# Mutating an antibody Fv against a DUF1344 protein

The target was a DUF1344 domain-containing protein from Alphaproteobacteria. The binding site lay mostly on its strands, where nonpolar and polar side chains sat beside an acidic loop.

Target sequence: MKKLLATLAATGFLALSAQAAEVEGTVQSVDPAARMIVMEDGTAYTADGAVDLESLTVGSSVTLTVDDASGTVTAVDTGM

Starting heavy and light variable domains: VH: QVQLVQSGAEVKKPGSSVKVSCKASGGSSSINLTSWVRQAPGQGLEWMGRIIWRFGITNYAQKFQGRVTITADKSTSTAYMELSSLRSEDTAVYYCARYRFFPRARVVAIDYWGQGTLVTVSS VL: DIQMTQSPSSVSASVGDRVTITCRASQGISKKLAWYQQTPGKAPKLLIYAASNLQSGVPSRFSGSGSGTDFTLTISSLQPEDFATYYCQQTSGRVHTFGPGTKVDIK

Folding the sequences together gives this model.
Amino acid sequence: MKKLLATLAATGFLALSAQAAEVEGTVQSVDPAARMIVMEDGTAYTADGAVDLESLTVGSSVTLTVDDASGTVTAVDTGM
Amino acid sequence: QVQLVQSGAEVKKPGSSVKVSCKASGGSSSINLTSWVRQAPGQGLEWMGRIIWRFGITNYAQKFQGRVTITADKSTSTAYMELSSLRSEDTAVYYCARYRFFPRARVVAIDYWGQGTLVTVSS
Amino acid sequence: DIQMTQSPSSVSASVGDRVTITCRASQGISKKLAWYQQTPGKAPKLLIYAASNLQSGVPSRFSGSGSGTDFTLTISSLQPEDFATYYCQQTSGRVHTFGPGTKVDIK
């Protein structure tokens, strides 16, 4: 659900509408067991279960979609 | 609250090596990124290198590549910096520095510093 | 390595003055810039992270701005405890370069 997720009529969840931020950077390391992505600048994010961490390549340029409320990576886009 | 305690001052001869330790106590486990920063007398801060403890990954400033080695021992919560082939211009205070990750701002910045270790290189 | 410069190298100022310090990166670093204060004989202290966010416990007379390559630290009304050296640091990649510092001295 895009920016309208906040208007999704889930009981008690309207105030939890997701806003997402895009984070650009280069992957330094991935720990699939911890579901952690470490970026070259030293920042570290936890990926939700939908993200395929095994396809990420160290040294690749990525755009991470980060849920503002949880701080969790919900999508990874390579090459852009 | 994190505290960083460094080893004591050292006097070294040119051509030798020095290894400075930095023991962390009260530490957080969210991110463990440590840098070493030095400051020669009357001079500015000079970033030397870092270690990402989880992976043992190190990165060094080009100026120190080949002379500096940074390591960490998770079992003792201690980081080390070794500088070889010492010269008189390596006389400085050496700081260990621990980064904090600021998740909303999506940056790291140093929020804890050791007390510094004076290394004097003289003939 | 990304090079950082600061201007001025030093400034003489009086209590109550507005002081402005600039920092420039040799390439774009977005907002991945921190400012530190160092008084003589002490380790540096974090003032500002991400170009403009005040660290907890830092007085509101300190502010930061900028993005890309050009950044500014401002002290709106200088206090006696603000006489110190100020450093910027970029944290954009795997090498986290400091600027050369700006010394703020009593006039």

All structures were predicted, and every binding outcome was computed from them, not measured. Numbering is sequential along each chain, with binder residues marked heavy or light. Each step was compared with the working design, the best one up to that point.

## Step 1: heavy L33Y / light K32S

Judged against the starting design, heavy L33Y / light K32S greatly diminished predicted binding. Heavy L33 had grazed target G42, and light K32 had formed a salt bridge with target D41. The variant could not be placed reliably. Serine cannot pair charges as lysine does, and tyrosine may have crowded the loop, but the effects were not separated.

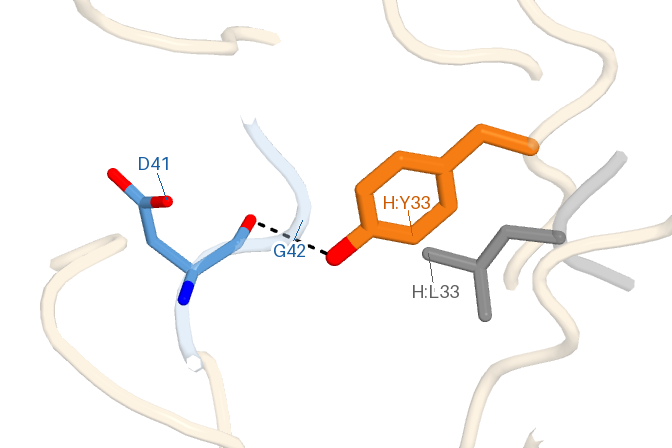
Heavy L33Y near target D41 and G42, with the old side chain gray, the new one orange and target residues blue. Dashes in these pictures mark polar contacts in a single prediction; the description keeps to bonds found in a majority of the models.

## Step 2: heavy L33F/I52G

If tested, heavy L33F/I52G would be expected to fall far behind the working design. Heavy L33 had sat at the edge of target G42, and heavy I52 had brushed target Q28 and V38. No dependable binding mode emerged, suggesting that shape mattered even where contact was faint.

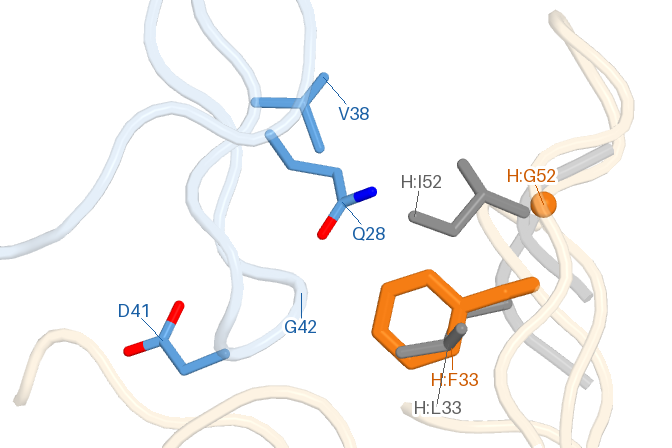
Heavy L33F/I52G laid onto the earlier pose, with target Q28, V38, D41 and G42.

## Step 3: heavy R50Y/F101V

The heavy R50Y/F101V variant looked like a far worse binder in the predictions. Heavy R50 had hydrogen-bonded to target Q28 and the E40 backbone, while heavy F101 had rested against target T43 and Y45. The variant's placement was uncertain, and either mutation could have been responsible.

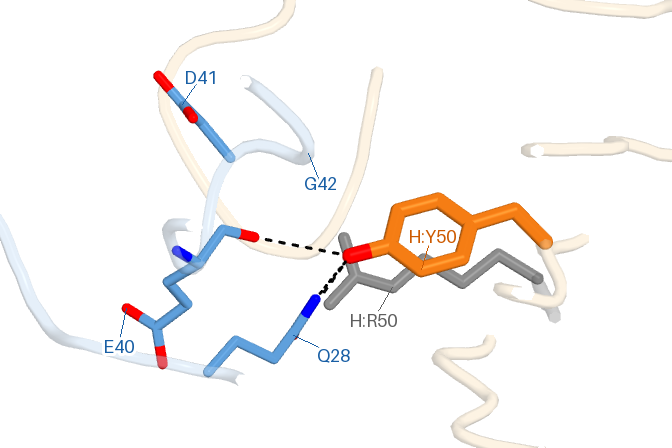
Heavy R50Y with target Q28, E40, D41 and G42.

## Step 4: heavy F55L/I57E

Modeling suggested that, upon heavy F55L/I57E, the binder lost much of its affinity. Heavy F55 had covered target S29, D31 and V38, and heavy I57 had leaned on target Q28. No convincing complex resulted. Losing the ring, or adding negative charge near an acidic surface, may have been the cause.

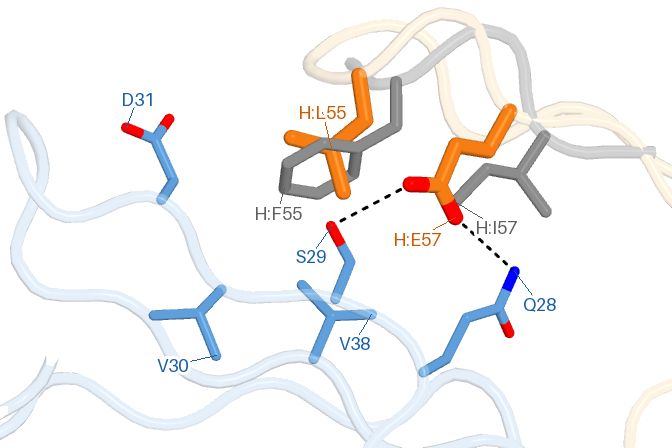
Heavy F55L/I57E with target Q28 through D31 and V38.

## Step 5: heavy F101L/R106F

Judged against the working design, heavy F101L/R106F improved predicted binding, and both mutations were carried forward. In CDR-H3, heavy R106 had touched target V23 and formed a salt bridge with target D68. Phenylalanine gave up the bridge and nestled among target A21, V23, Y45 and V66. Heavy L101 kept target T43 but let go of Y45. Covering the largely nonpolar patch plausibly outweighed the lost charge pair, though neither mutation was tried alone.

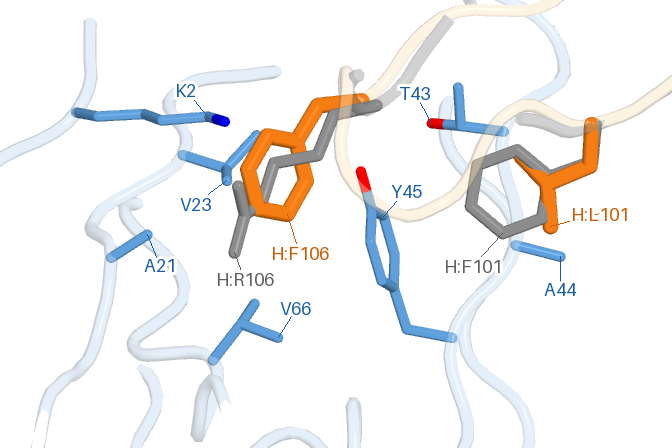
Heavy F101L/R106F with target A21, V23, T43, Y45 and V66.

## Step 6: heavy R54Y/P103K

Heavy R54Y/P103K was predicted to come out ahead of the working design, and both mutations were kept. Heavy position 54 exchanged its salt bridge to target D31 for a hydrogen bond, with the ring lying against target D31 and M36. Tyrosine may suit this spot by offering both a donor and a flat surface. Heavy position 103 made no lasting target contact before or after, so its share was unclear. Heavy F55 also gained contact with target M36, and heavy L101 with target A44.

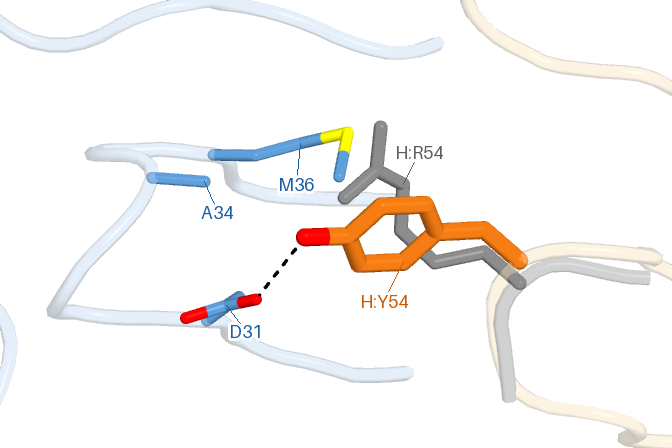
Heavy R54Y with target D31, A34 and M36.

## Step 7: heavy Y54F / light H96R

The heavy Y54F / light H96R variant looked like a much poorer binder when modeled. It removed the hydroxyl that had bonded to target D31 and replaced the histidine that had bonded to the target D41 backbone. Either change could have mattered, and the predicted complex was too uncertain to tell.

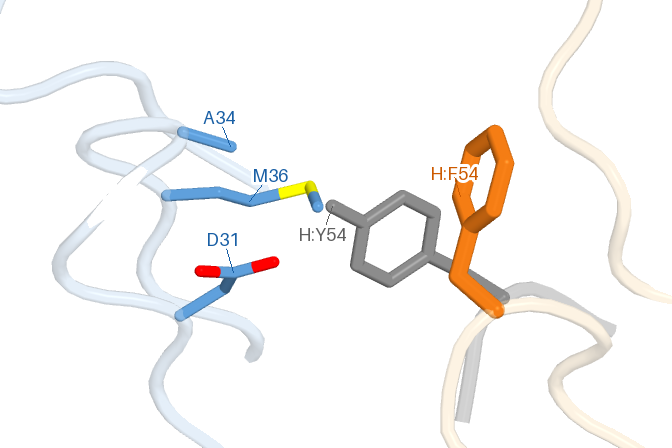
Heavy Y54F laid onto the earlier pose, with target D31, A34 and M36.

## Step 8: heavy F55V/I57L

Modeling indicated a large loss of affinity upon heavy F55V/I57L. Heavy F55 had spanned target S29, V30, D31, M36 and V38, whereas valine only just reached S29. Heavy L57 preserved the contact with target Q28. The hydrogen bonds from heavy R50 to target Q28 and from light H96 to target D41 also disappeared. The missing ring seemed the likelier cause.

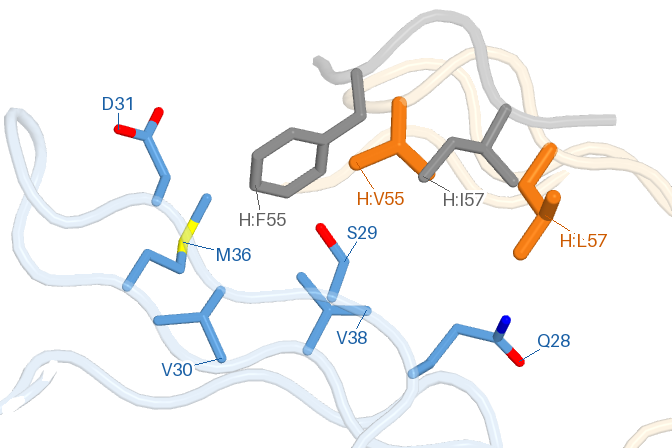
Heavy F55V/I57L with target Q28 through D31, M36 and V38.

## Step 9: heavy F106K / light H96R

Relative to the working design, heavy F106K / light H96R sharply reduced predicted binding. Lysine put a charge where the ring had met target A21, V23, Y45 and V66, and arginine again replaced the histidine bonded to the target D41 backbone. With no trustworthy structure, a mismatch at the nonpolar patch remained only one possibility.

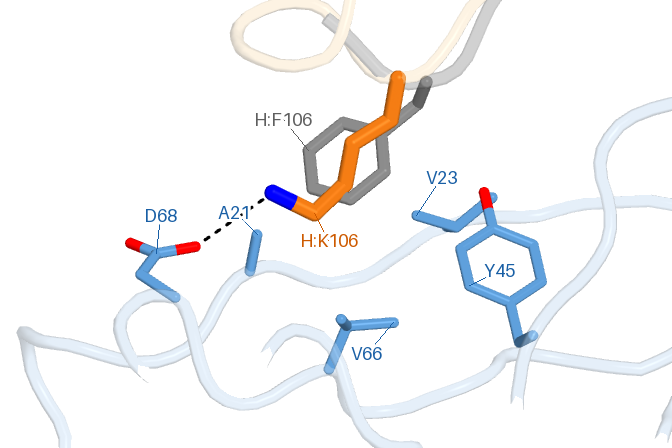
Heavy F106K with target A21, V23, Y45, V66 and D68.

## Step 10: heavy I52V / light H96F

If tested, heavy I52V / light H96F would be expected to trail the working design badly. Heavy I52 had only skimmed target Q28 and V38, while a phenylalanine side chain could not reproduce the light H96 hydrogen bond to target D41. The variant found no reliable orientation, and these modest contacts did not clearly explain so large a drop.

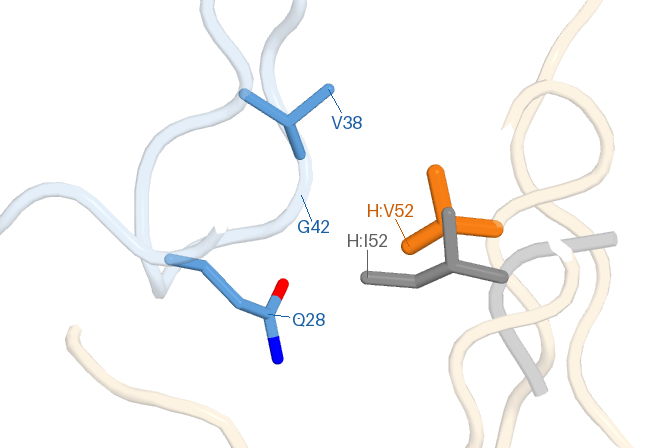
Heavy I52V with target Q28, V38 and G42.

## Step 11: heavy I57N/F106H

The heavy I57N/F106H variant looked neither better nor worse in predicted binding, and it was not adopted. Heavy position 57 traded contact with target Q28 for a hydrogen bond to target S29. Heavy H106 still lay against target A21, V23 and V66 and now hydrogen-bonded to Y45. Another flat ring apparently fitted the patch, although the mutations could have offset each other.

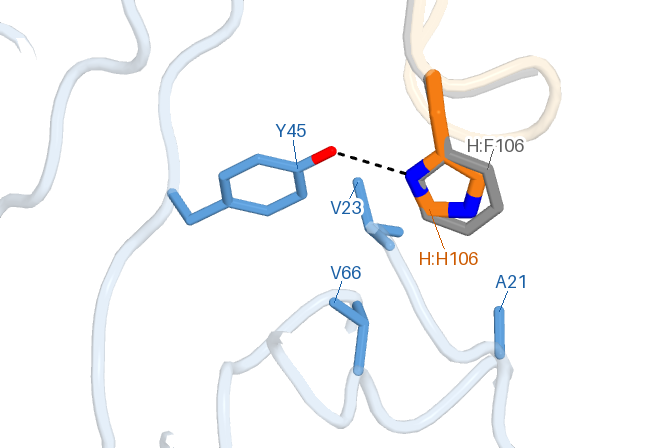
Heavy F106H with target A21, V23, Y45 and V66.

## Step 12: heavy L101D / light R94N

Modeling suggested that the binder gained affinity upon heavy L101D / light R94N, and both mutations entered the working design. Heavy L101 had rested on target T43 and A44. Aspartate kept the former contact and hydrogen-bonded to the A44 backbone, as heavy K103 now did too. Light N94 largely gave up arginine's contact with target E40, and light H96 lost its bond to target D41.

Heavy I52 settled against target Q28, and heavy V108 against target G42. Better seating of CDR-H3 along the strand may have outweighed the light-chain losses.

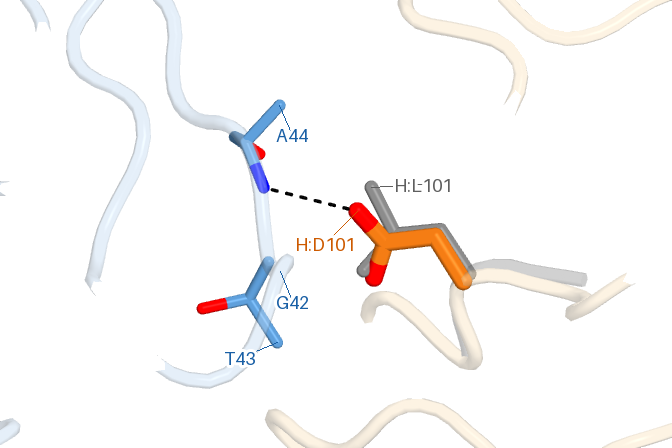
Heavy L101D with target G42, T43 and A44.

## Step 13: heavy R50Y / light G93A

Judged against the new working design, heavy R50Y / light G93A greatly weakened predicted binding. Tyrosine kept the hydrogen bonds to target Q28 and the E40 backbone and added contact with D41 and G42. Light position 93 stayed marginal to target E40 and D41. These local contacts did not explain the result. Losing positive charge beside the acidic loop may have contributed, as may the loss of heavy I31, I52 and D101 contacts with target V38, Q28 and T43, respectively.

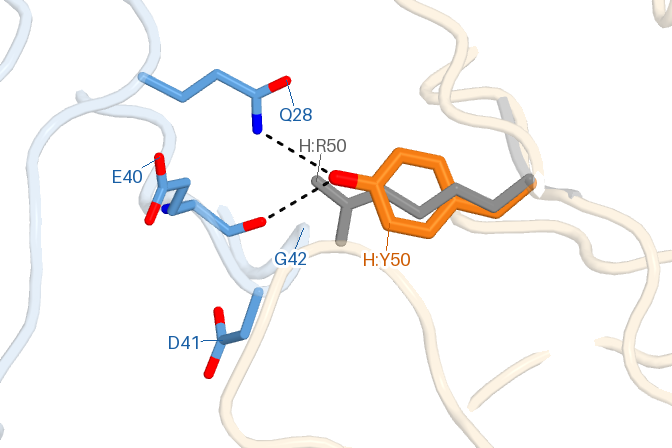
Heavy R50Y, with the old binder laid onto the new pose, near target Q28, E40, D41 and G42.

## Step 14: heavy R50G/V108P

Heavy R50G/V108P was predicted to finish far behind the working design. Glycine lost the arginine's hydrogen bonds to target Q28 and E40, and heavy position 108 moved from target G42 and T43 to D41 and T43. The binder shifted, taking heavy I52 off target Q28 and heavy F55 off target S29. A missing anchor, a proline-constrained loop or both could have moved it.

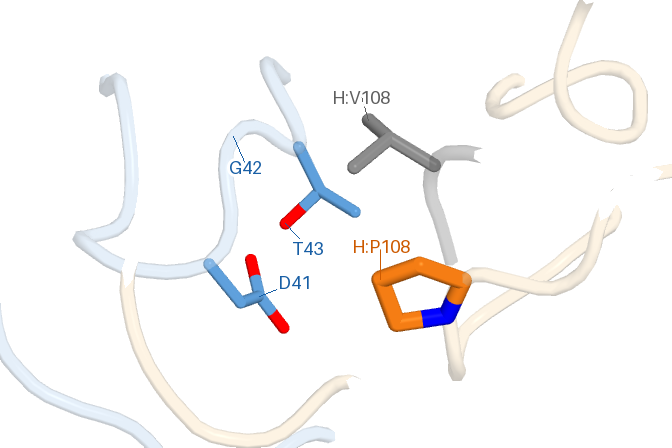
Heavy V108P with target D41, G42 and T43.

## Step 15: heavy L33K/R50L

The heavy L33K/R50L variant looked like a far weaker binder in the model. Heavy K33 met target G42 more fully than leucine had, but heavy L50 lost the bonds to target Q28 and E40 and held no persistent contact. Heavy I31 also left target V38 and A44. A nearby lysine apparently could not stand in for the arginine.

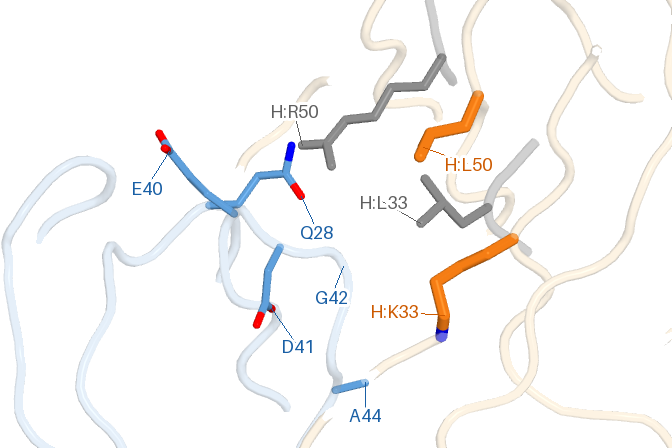
Heavy L33K/R50L with target Q28, E40, D41, G42 and A44.

## Step 16: heavy I52E/D101H

Modeling suggested that the binder lost affinity upon heavy I52E/D101H. Heavy E52 loosened the contact with target Q28. Heavy H101 kept the bond to the target A44 backbone and touched T43, A44 and Y45, but heavy K103 lost its own bond to that backbone. The aspartate may have helped position the lysine, or glutamate may have suited the acidic site poorly.

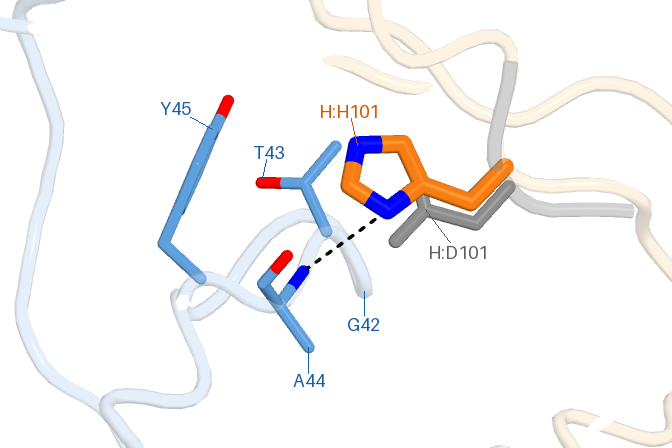
Heavy D101H with target G42, T43, A44 and Y45.

## Step 17: heavy N59G/F106L

Against the working design, heavy N59G/F106L strongly diminished predicted binding. Glycine removed only a glancing contact with target Q28. Heavy L106, however, scarcely reached target V23, where phenylalanine had covered A21, V23, Y45 and V66. Heavy D101 also lost target T43, and heavy K103 its bond to target A44. Leucine probably lacked the ring's reach, though glycine could also have loosened CDR-H2.

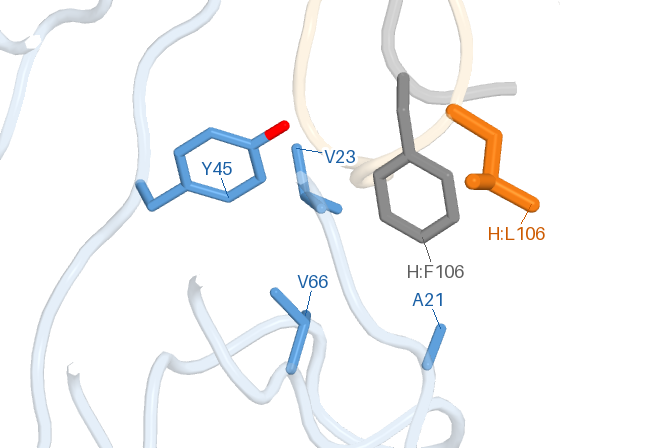
Heavy F106L with target A21, V23, Y45 and V66.

## The resulting design

The best design came from step 12 and carried heavy R54Y/F101D/P103K/R106F and light R94N. Its predicted binding was far better than that of the start, and its interface was modeled with confidence.

Final sequences: VH: QVQLVQSGAEVKKPGSSVKVSCKASGGSSSINLTSWVRQAPGQGLEWMGRIIWYFGITNYAQKFQGRVTITADKSTSTAYMELSSLRSEDTAVYYCARYRDFKRAFVVAIDYWGQGTLVTVSS VL: DIQMTQSPSSVSASVGDRVTITCRASQGISKKLAWYQQTPGKAPKLLIYAASNLQSGVPSRFSGSGSGTDFTLTISSLQPEDFATYYCQQTSGNVHTFGPGTKVDIK

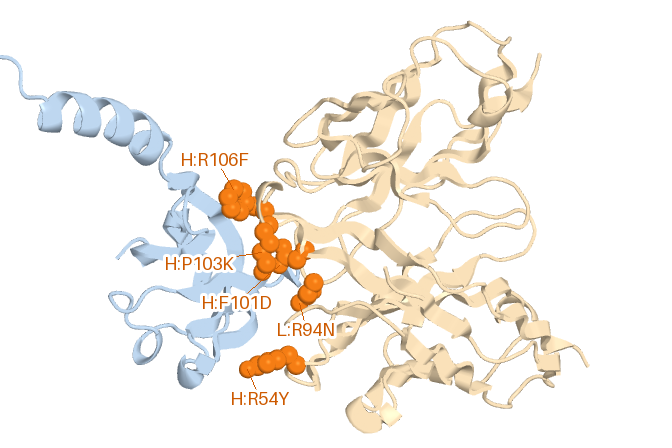
The final complex, with the target pale blue, the binder pale orange and side chains that differ from the start as orange spheres.

## What the predictions favored

The predictions favored aromatic rings on the target's strands: heavy F106 on target A21, V23, Y45 and V66, heavy F55 across target S29 to D31 and V38, and heavy Y54 against target M36 with a hydrogen bond to target D31. Histidine appeared tolerable at heavy 106.

Around the acidic loop, they favored keeping positive charge, with heavy R50 bonded to target Q28 and the E40 backbone, and light K32 paired with target D41. Polar heavy D101 and K103 engaged the target A44 backbone, while aliphatic heavy I31, I52, I57 and V108 supplied the surrounding packing.

Because mutations came in pairs, individual preferences remained inferences. Within that limit, the predictions argued against replacing heavy R50, swapping the rings at heavy 55 or 106 for aliphatic side chains, enlarging heavy L33, or putting glutamate at heavy 52 or 57.